# An antibody Fv against a LysR-type helix-turn-helix domain

The target, an HTH lysR-type domain-containing protein from Saccharospirillaceae, poses a mixed chemical problem. Its site combines an arginine-rich pair of strands with small nonpolar patches and scattered acids, so a binder must accommodate both signs of charge while covering the surface between them. All structures and binding changes here are computational predictions, not experimental observations.

Target sequence: MIDLNLYRVFDAVYRERNLTLAGRRLGVSQPAVSNALGRLRSHYNDPLFIRRGREMRPTALAERIVPTVQQALMMLGETLEPGR

Starting Fv: VH: EVKLHQSGAELVNPGASVKISCKAPGYLSTNHPIEWVKQRPGHGLEWIGEIDPKNQKTNYNEKFKDKATFTADTSSNTAYMQLSSLTSDDSAVYYCAKYVARYWGQGTTVTVSS VL: DIELTQSPSSMYASLGERVTITCKASQDIEKSLNWFQQKPGKSPKTLIYHSRYLNDGVPSRFSGSGSGQDYSLIISSLEFEDMGIYYCLQTYDVPLTFGGGTKLELK

Backbone model:
């Protein structure tokens, strides 16, 4: 079973296009982000993000799953909102 | 197999310009740049540069910045490279590639007459 | 610019043999390395991207490994159609750069 917290890392990397900035968004170190991305890569057998200059660009597979991942994270977050 | 289609061979005079096209199929219309590569016998492979078709952002190898100009037509999934002020050193096979160089064109041979 | 040093520059191998080709980068390139094959008169064909991922339609006898500065392409059991020149390419930073090539010939 995949660790669902890895998807928080996926979303942060997607939004920031930078591993260090993704770490800052999540309150963790860049090595922790890199480790989590490595585990996701193993699950998908796809690099998901490839460095080009100073930016991490998503792969075609990463782009395809972004809407579902972001929707899932949003739905889980909604369980914390009273009366919503 | 081969995913990109390039325009055909060119025989041109010194000092002229040539424009090479590279068409990607619709399923490769991702935001990854199209790369341009030059190959000559004895000189290996050289990266000329790239163009991001989404925003038209270009990166040129410094060696080629005064030689090559990139454009792209997003509606047709086609990128173009223009080579100007041609000399015999520009005689080569030129390739396009896409998606972090996972898919290549068939090559376009440019021959500059002497 | 990031330099890639391929080894060997050429080699002979027998059918069924395990072949290893190496590529060393002048700096850490974070697995941003492709391997491609080129046969005489043909366009390049990418085999491996991002160090270890098999490109579409590439036989499973090809594999890649490596991290940091050191990368390898492995052909587990050489077949006749595997003759040609093999190149590494780094995609970590511009300008993109290529290894010098490894010419693979049958004994």

Binder residues are labelled HC (heavy chain) or LC (light chain) and numbered sequentially along each chain, not by an antibody scheme. Unlabelled residues belong to the target. Each variant is built on and compared with the reference, the best design so far.

At the start, HC E35 and HC E50 pair with R52, HC D52 with R57, and LC E30 with R51. LC Y49, LC H50 and LC Y53 gather around P47, while HC Y99 lies against T59 and A60.

## The P47 patch and the arginine strands

The LC H50->D + LC Y53->M variant is predicted to associate far less readily than the reference. LC H50 covers P47 and I50, and LC Y53 covers N45, D46 and P47. Without these rings no reliable pose emerges, perhaps because flat side chains suit this patch.

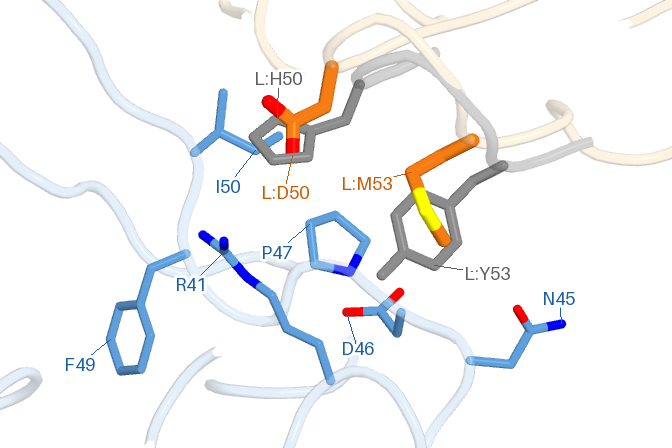
LC H50->D + LC Y53->M near N45, D46, P47 and I50, with old side chains gray, new ones orange and target residues blue. Here and below, any dashes link polar atoms that lie close in one sampled model; the text goes by what most predictions agree on, which may be fewer bonds.

Bearing LC Y53->D + LC D93->N, the binder is expected to bind much less strongly, again with no dependable pose. LC D93 only grazes G53, so the likelier cause is replacing the tyrosine with an acid beside D46.

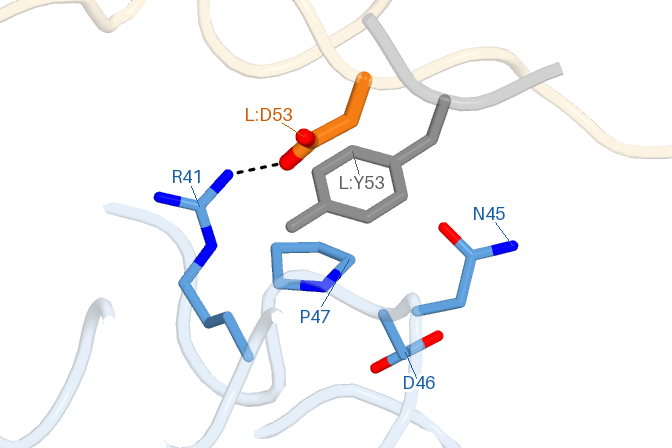
LC Y53->D with R41, N45, D46 and P47.

For HC D52->T + LC L96->V, the computed effect on binding is strongly favorable. HC T52 gives up the salt bridge to R57, but HC E50 takes it over and HC V100 packs against that arginine. HC S29 reaches E63, while HC Y99 loses its hydrogen bond to the A60 backbone. LC 96 stays marginal to R52. The gain may come from this resettling, and neither mutation can be credited alone. This variant becomes the reference.

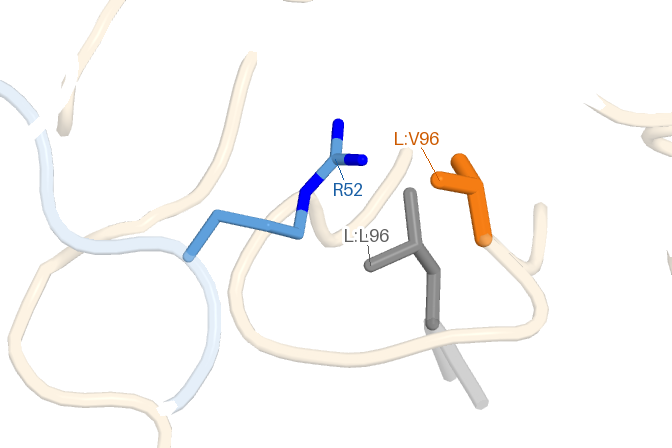
LC L96->V beside R52.

The HC E50->D + LC H50->R + LC V96->Y variant is predicted to bind far less tightly, and its pose is uncertain. Shortening the acid that bridges R52 and R57, putting a cation over P47 and I50, or adding bulk near R52 could each be responsible.

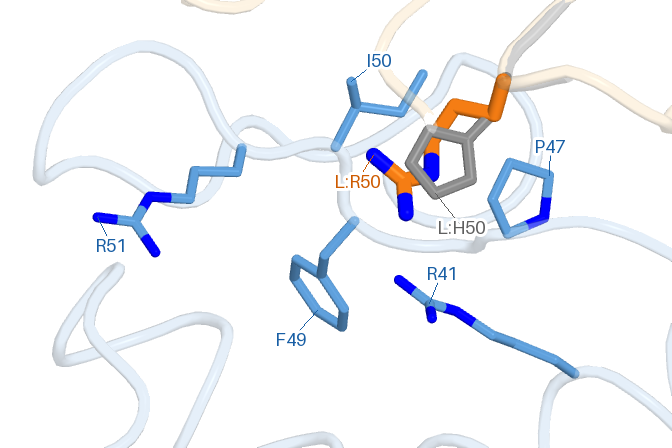
LC H50->R laid onto the reference pose, with R41, P47, I50 and R51.

## CDR-H1 and the Y14/E63 edge

The HC N31->R + LC S32->V variant is modelled to associate about as readily as the reference. HC R31 only brushes Y14 and R17, and LC V32 adds packing on I50 with no evident net benefit. Neither is kept.

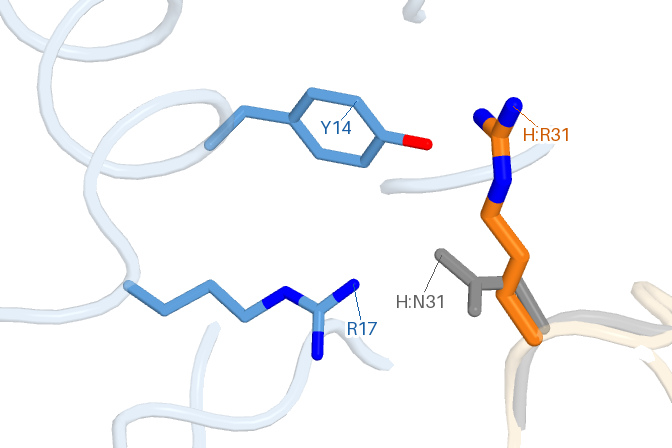
HC N31->R near Y14 and R17.

With HC S29->K + LC H50->L, predicted binding is much weaker and no convincing pose forms. The serine that hydrogen-bonds to E63 and the ring over P47 and I50 are both gone. Lysine could in principle pair with E63, and leucine is nonpolar, so shape may matter more than general chemistry here.

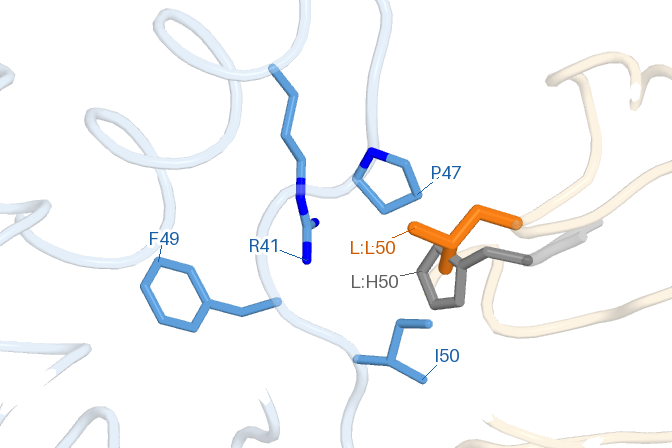
LC H50->L with R41, P47, F49 and I50.

HC S29->N + LC V96->N has a strongly unfavorable computed effect. HC N29 keeps the E63 contacts, LC N96 hydrogen-bonds to R52, and further contacts form with R57 and the R51 backbone. However, HC E35 loses its salt bridge to R52, which the neutral additions may not repay.

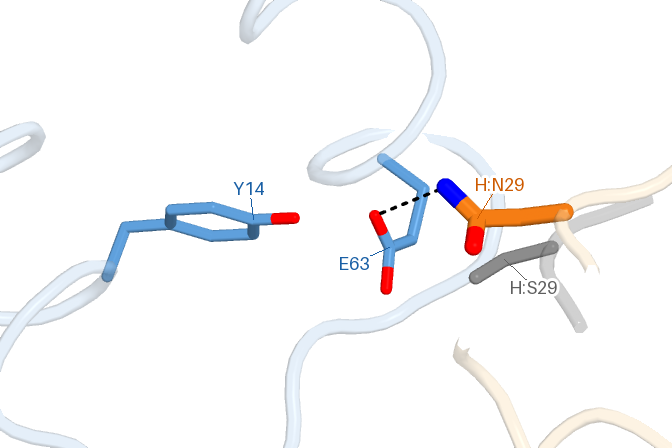
HC S29->N with Y14 and E63.

## CDR-L3 and the R51–G53 segment

The LC H50->R + LC T91->R + LC Y92->V variant is expected to bind far less tightly and has no trustworthy pose. In the reference, the LC T91 backbone bonds to R52 and LC Y92 rests on R51. Added arginines plausibly repel this basic stretch, and the ring at LC 50 is lost as well.

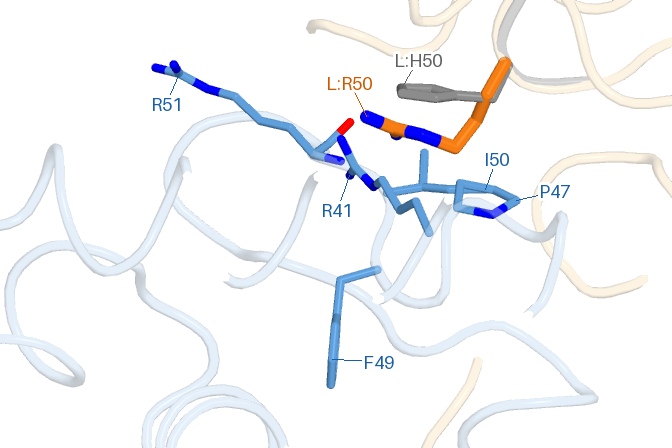
LC H50->R superimposed on the reference pose, near P47, I50 and R51.

The LC T91->D + LC Y92->D variant is predicted to associate less readily. The aspartates form salt bridges with R52 and R51 respectively, and the backbone bond to G53 survives. But packing on R51 disappears, HC E35 loses R52, and HC V100 leaves R57. The new acids seem to displace useful contacts.

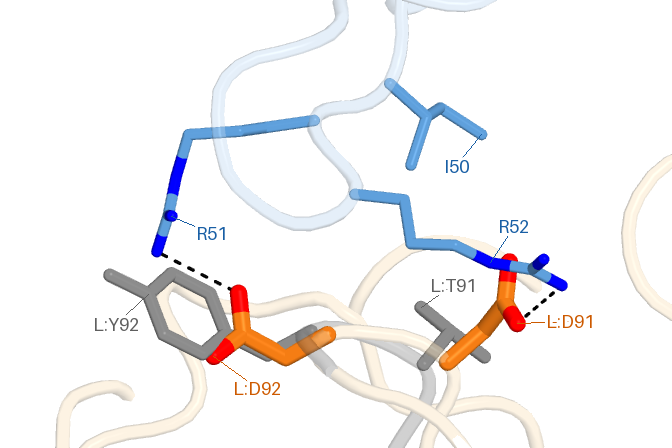
LC T91->D + LC Y92->D with I50, R51 and R52.

Bearing HC E35->D + LC Y49->F + LC D93->E, the binder is computed to bind much less strongly. HC D35 still pairs with R52, and LC E93 remains peripheral. LC F49 keeps P47 but lacks the hydroxyl that bonded to D46. Packing of HC V100 on R57 and the LC T91 bond to R52 also go, so the cost may be shared.

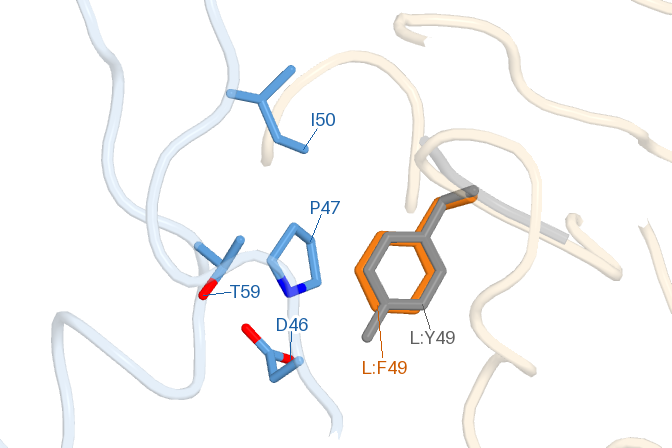
LC Y49->F with D46, P47, I50 and T59.

## CDR-H3 and the P58–E63 surface

For HC Y99->F + LC Y49->W + LC Y53->F, the predicted effect is strongly unfavorable. HC F99 covers T59, A60 and E63 just as tyrosine did. LC W49 spreads onto I50 and T59 but loses the D46 hydrogen bond, and LC F53 loses N45. These LC losses look the likelier cause, despite a new bond from HC N31 to Y14.

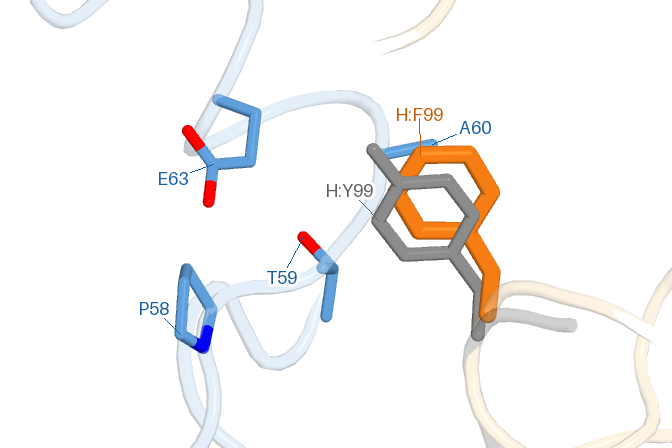
HC Y99->F against P58, T59, A60 and E63.

The HC Y99->F + LC V94->E variant is modelled to bind more tightly than the reference. HC F99 again preserves its packing, which supports blaming the LC mutations in the previous variant. Where valine hardly reached R52, LC E94 forms salt bridges with R52 and R57 without displacing the existing acids. That probably drives the gain, and both mutations are carried forward.

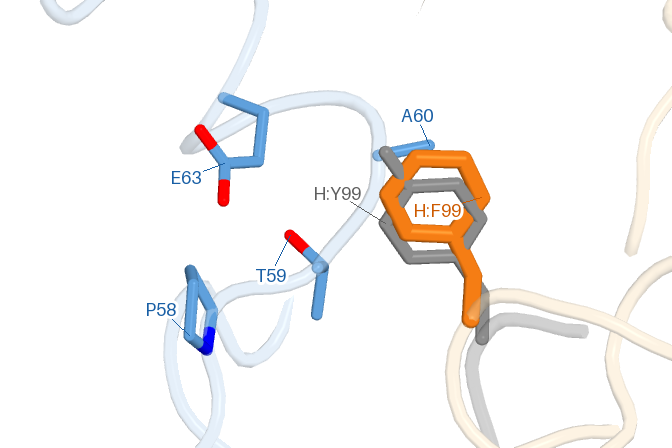
HC Y99->F with P58, T59, A60 and E63.

The HC N31->R + HC H32->S + LC Y92->L variant is predicted to associate more readily. HC R31 now packs on Y14 and hydrogen-bonds to it, despite the nearby like charge of R17. HC S32 gives up the histidine's contacts with P58, while LC L92 retains both R51 packing and the G53 backbone bond. HC R31 made little contact earlier, so its smaller neighbor may help it settle. This variant is the new reference.

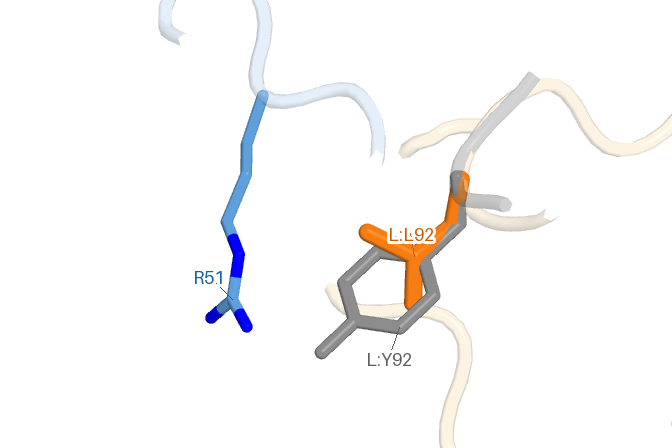
LC Y92->L beside R51.

With HC F99->W + LC L92->M, the binder is expected to bind less strongly. LC M92 keeps the leucine's contacts. HC W99 bonds to the P58 backbone but leaves E63, while HC R31 loses Y14 and HC V100 loses R57. The larger ring may be shifting its neighbors.

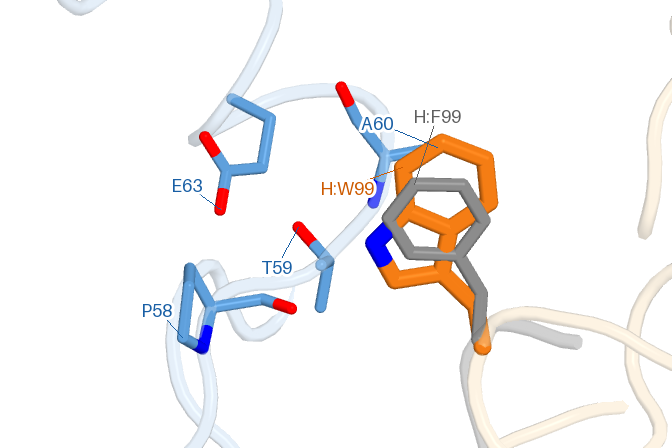
HC F99->W with P58, T59, A60 and E63.

HC F99->M + HC V100->M is roughly neutral for computed binding. HC M99 holds T59 and A60 but not E63, while HC M100 extends from R57 to I50 and R52. The changes may offset each other, and the reference stands.

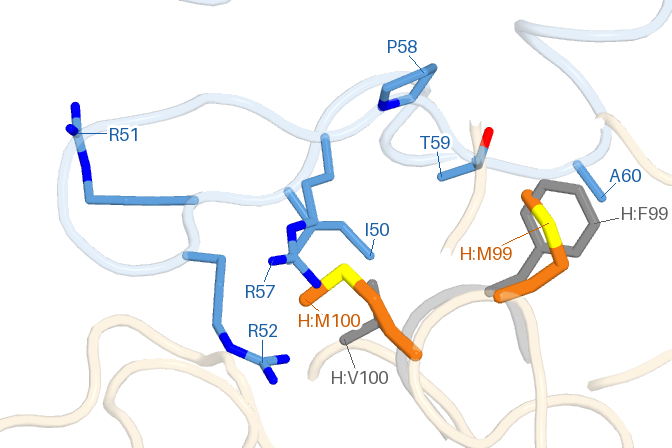
HC F99->M + HC V100->M among I50, R52, R57, T59 and A60.

The HC S29->G + HC F99->M variant is predicted to bind far less tightly. Glycine abandons E63, and HC M99 now touches only A60. HC R31 no longer packs on Y14, and a salt bridge from HC R102 to D46 is lost. Since HC M99 was tolerated alongside HC M100, losing the serine is a likely cause, though the methionine may also need that partner.

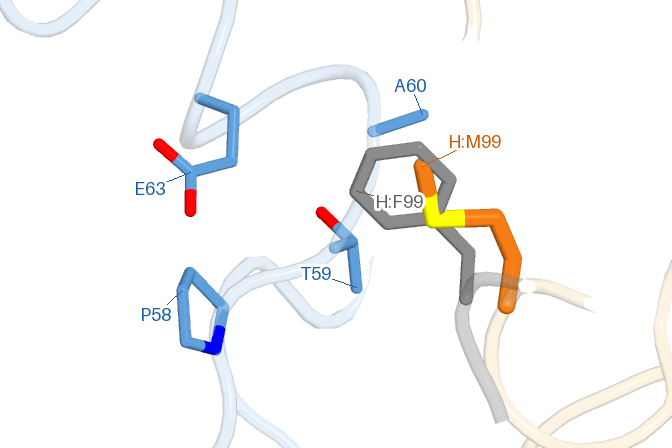
HC F99->M near P58, T59, A60 and E63.

## The LC rim, from N45 to R51

The LC Y49->N + LC Y53->W variant is modelled to associate far less readily. LC N49 loses both D46 and P47. LC W53 keeps the tyrosine's contacts and adds R41, and HC R31 pairs with E63, but these gains apparently cannot replace LC Y49.

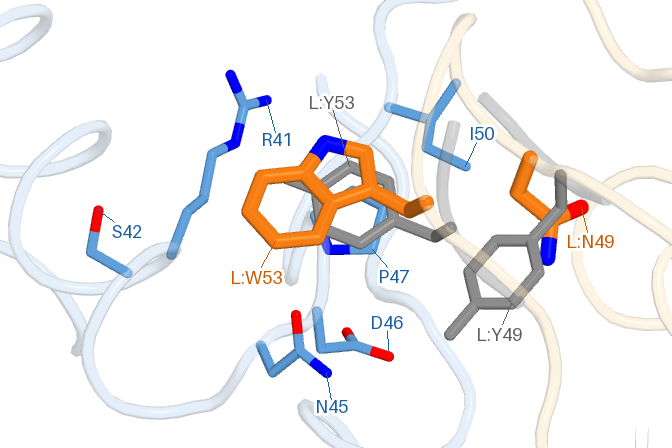
LC Y49->N + LC Y53->W with R41, N45, D46 and P47.

Bearing HC Y103->E + LC S32->K, the binder is predicted to bind much less strongly, with no reliable pose. Both original residues make only slight contact, so the contacts do not explain this result. Lysine close to R51 may be repelled.

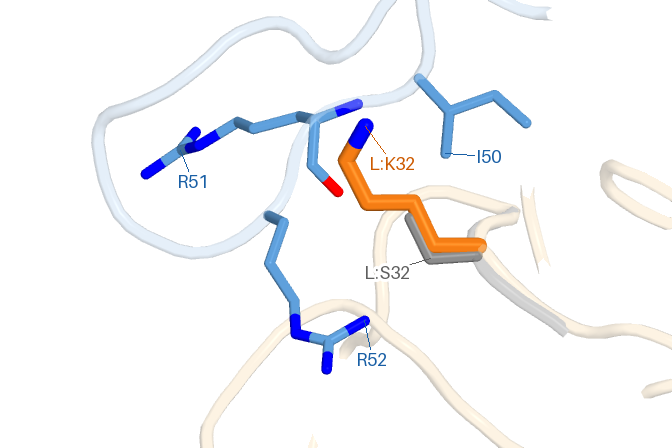
LC S32->K placed on the reference pose, near I50, R51 and R52.

## The whole interface

The best design carries HC N31->R + HC H32->S + HC D52->T + HC Y99->F and LC Y92->L + LC V94->E + LC L96->V. Its modelled interface is confident, and it is predicted to bind far better than the start.

Final Fv: VH: EVKLHQSGAELVNPGASVKISCKAPGYLSTRSPIEWVKQRPGHGLEWIGEITPKNQKTNYNEKFKDKATFTADTSSNTAYMQLSSLTSDDSAVYYCAKFVARYWGQGTTVTVSS VL: DIELTQSPSSMYASLGERVTITCKASQDIEKSLNWFQQKPGKSPKTLIYHSRYLNDGVPSRFSGSGSGQDYSLIISSLEFEDMGIYYCLQTLDEPVTFGGGTKLELK

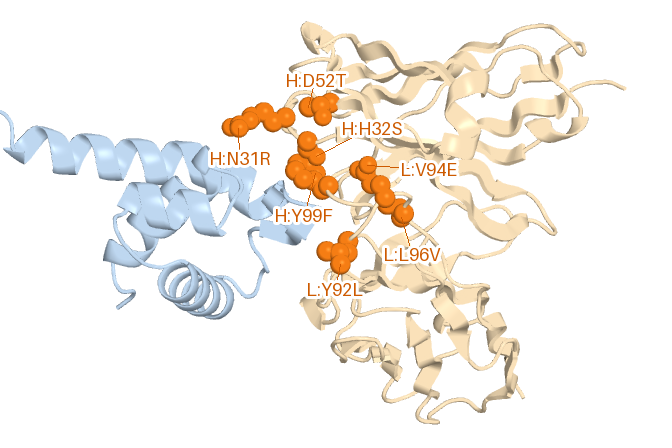
The final complex, with the target pale blue, the binder pale orange and side chains that differ from the start as orange spheres.

The predictions favor glutamates around the target's arginines: HC E35, HC E50 and LC E94 at R52, the latter two also at R57, and LC E30 at R51. Placement seems to matter more than total charge, since aspartates at LC 91 and LC 92 accompany the loss of existing contacts.

Around P47 they favor the original rings: LC Y49 with its hydroxyl on D46, LC H50 against I50, and LC Y53 along N45. Every variant altering one of these fares far worse, although always alongside other mutations.

Elsewhere they favor moderately sized nonpolar side chains, with HC F99 on T59 and A60, HC V100 on R57 and LC L92 on R51. Polar contacts complete the edges: HC S29 at E63, HC R31 at Y14 and HC R102 at D46. The changes to avoid are new cations near R51 and R52, tryptophan at HC 99, and any addition that costs HC E35 its hold on R52.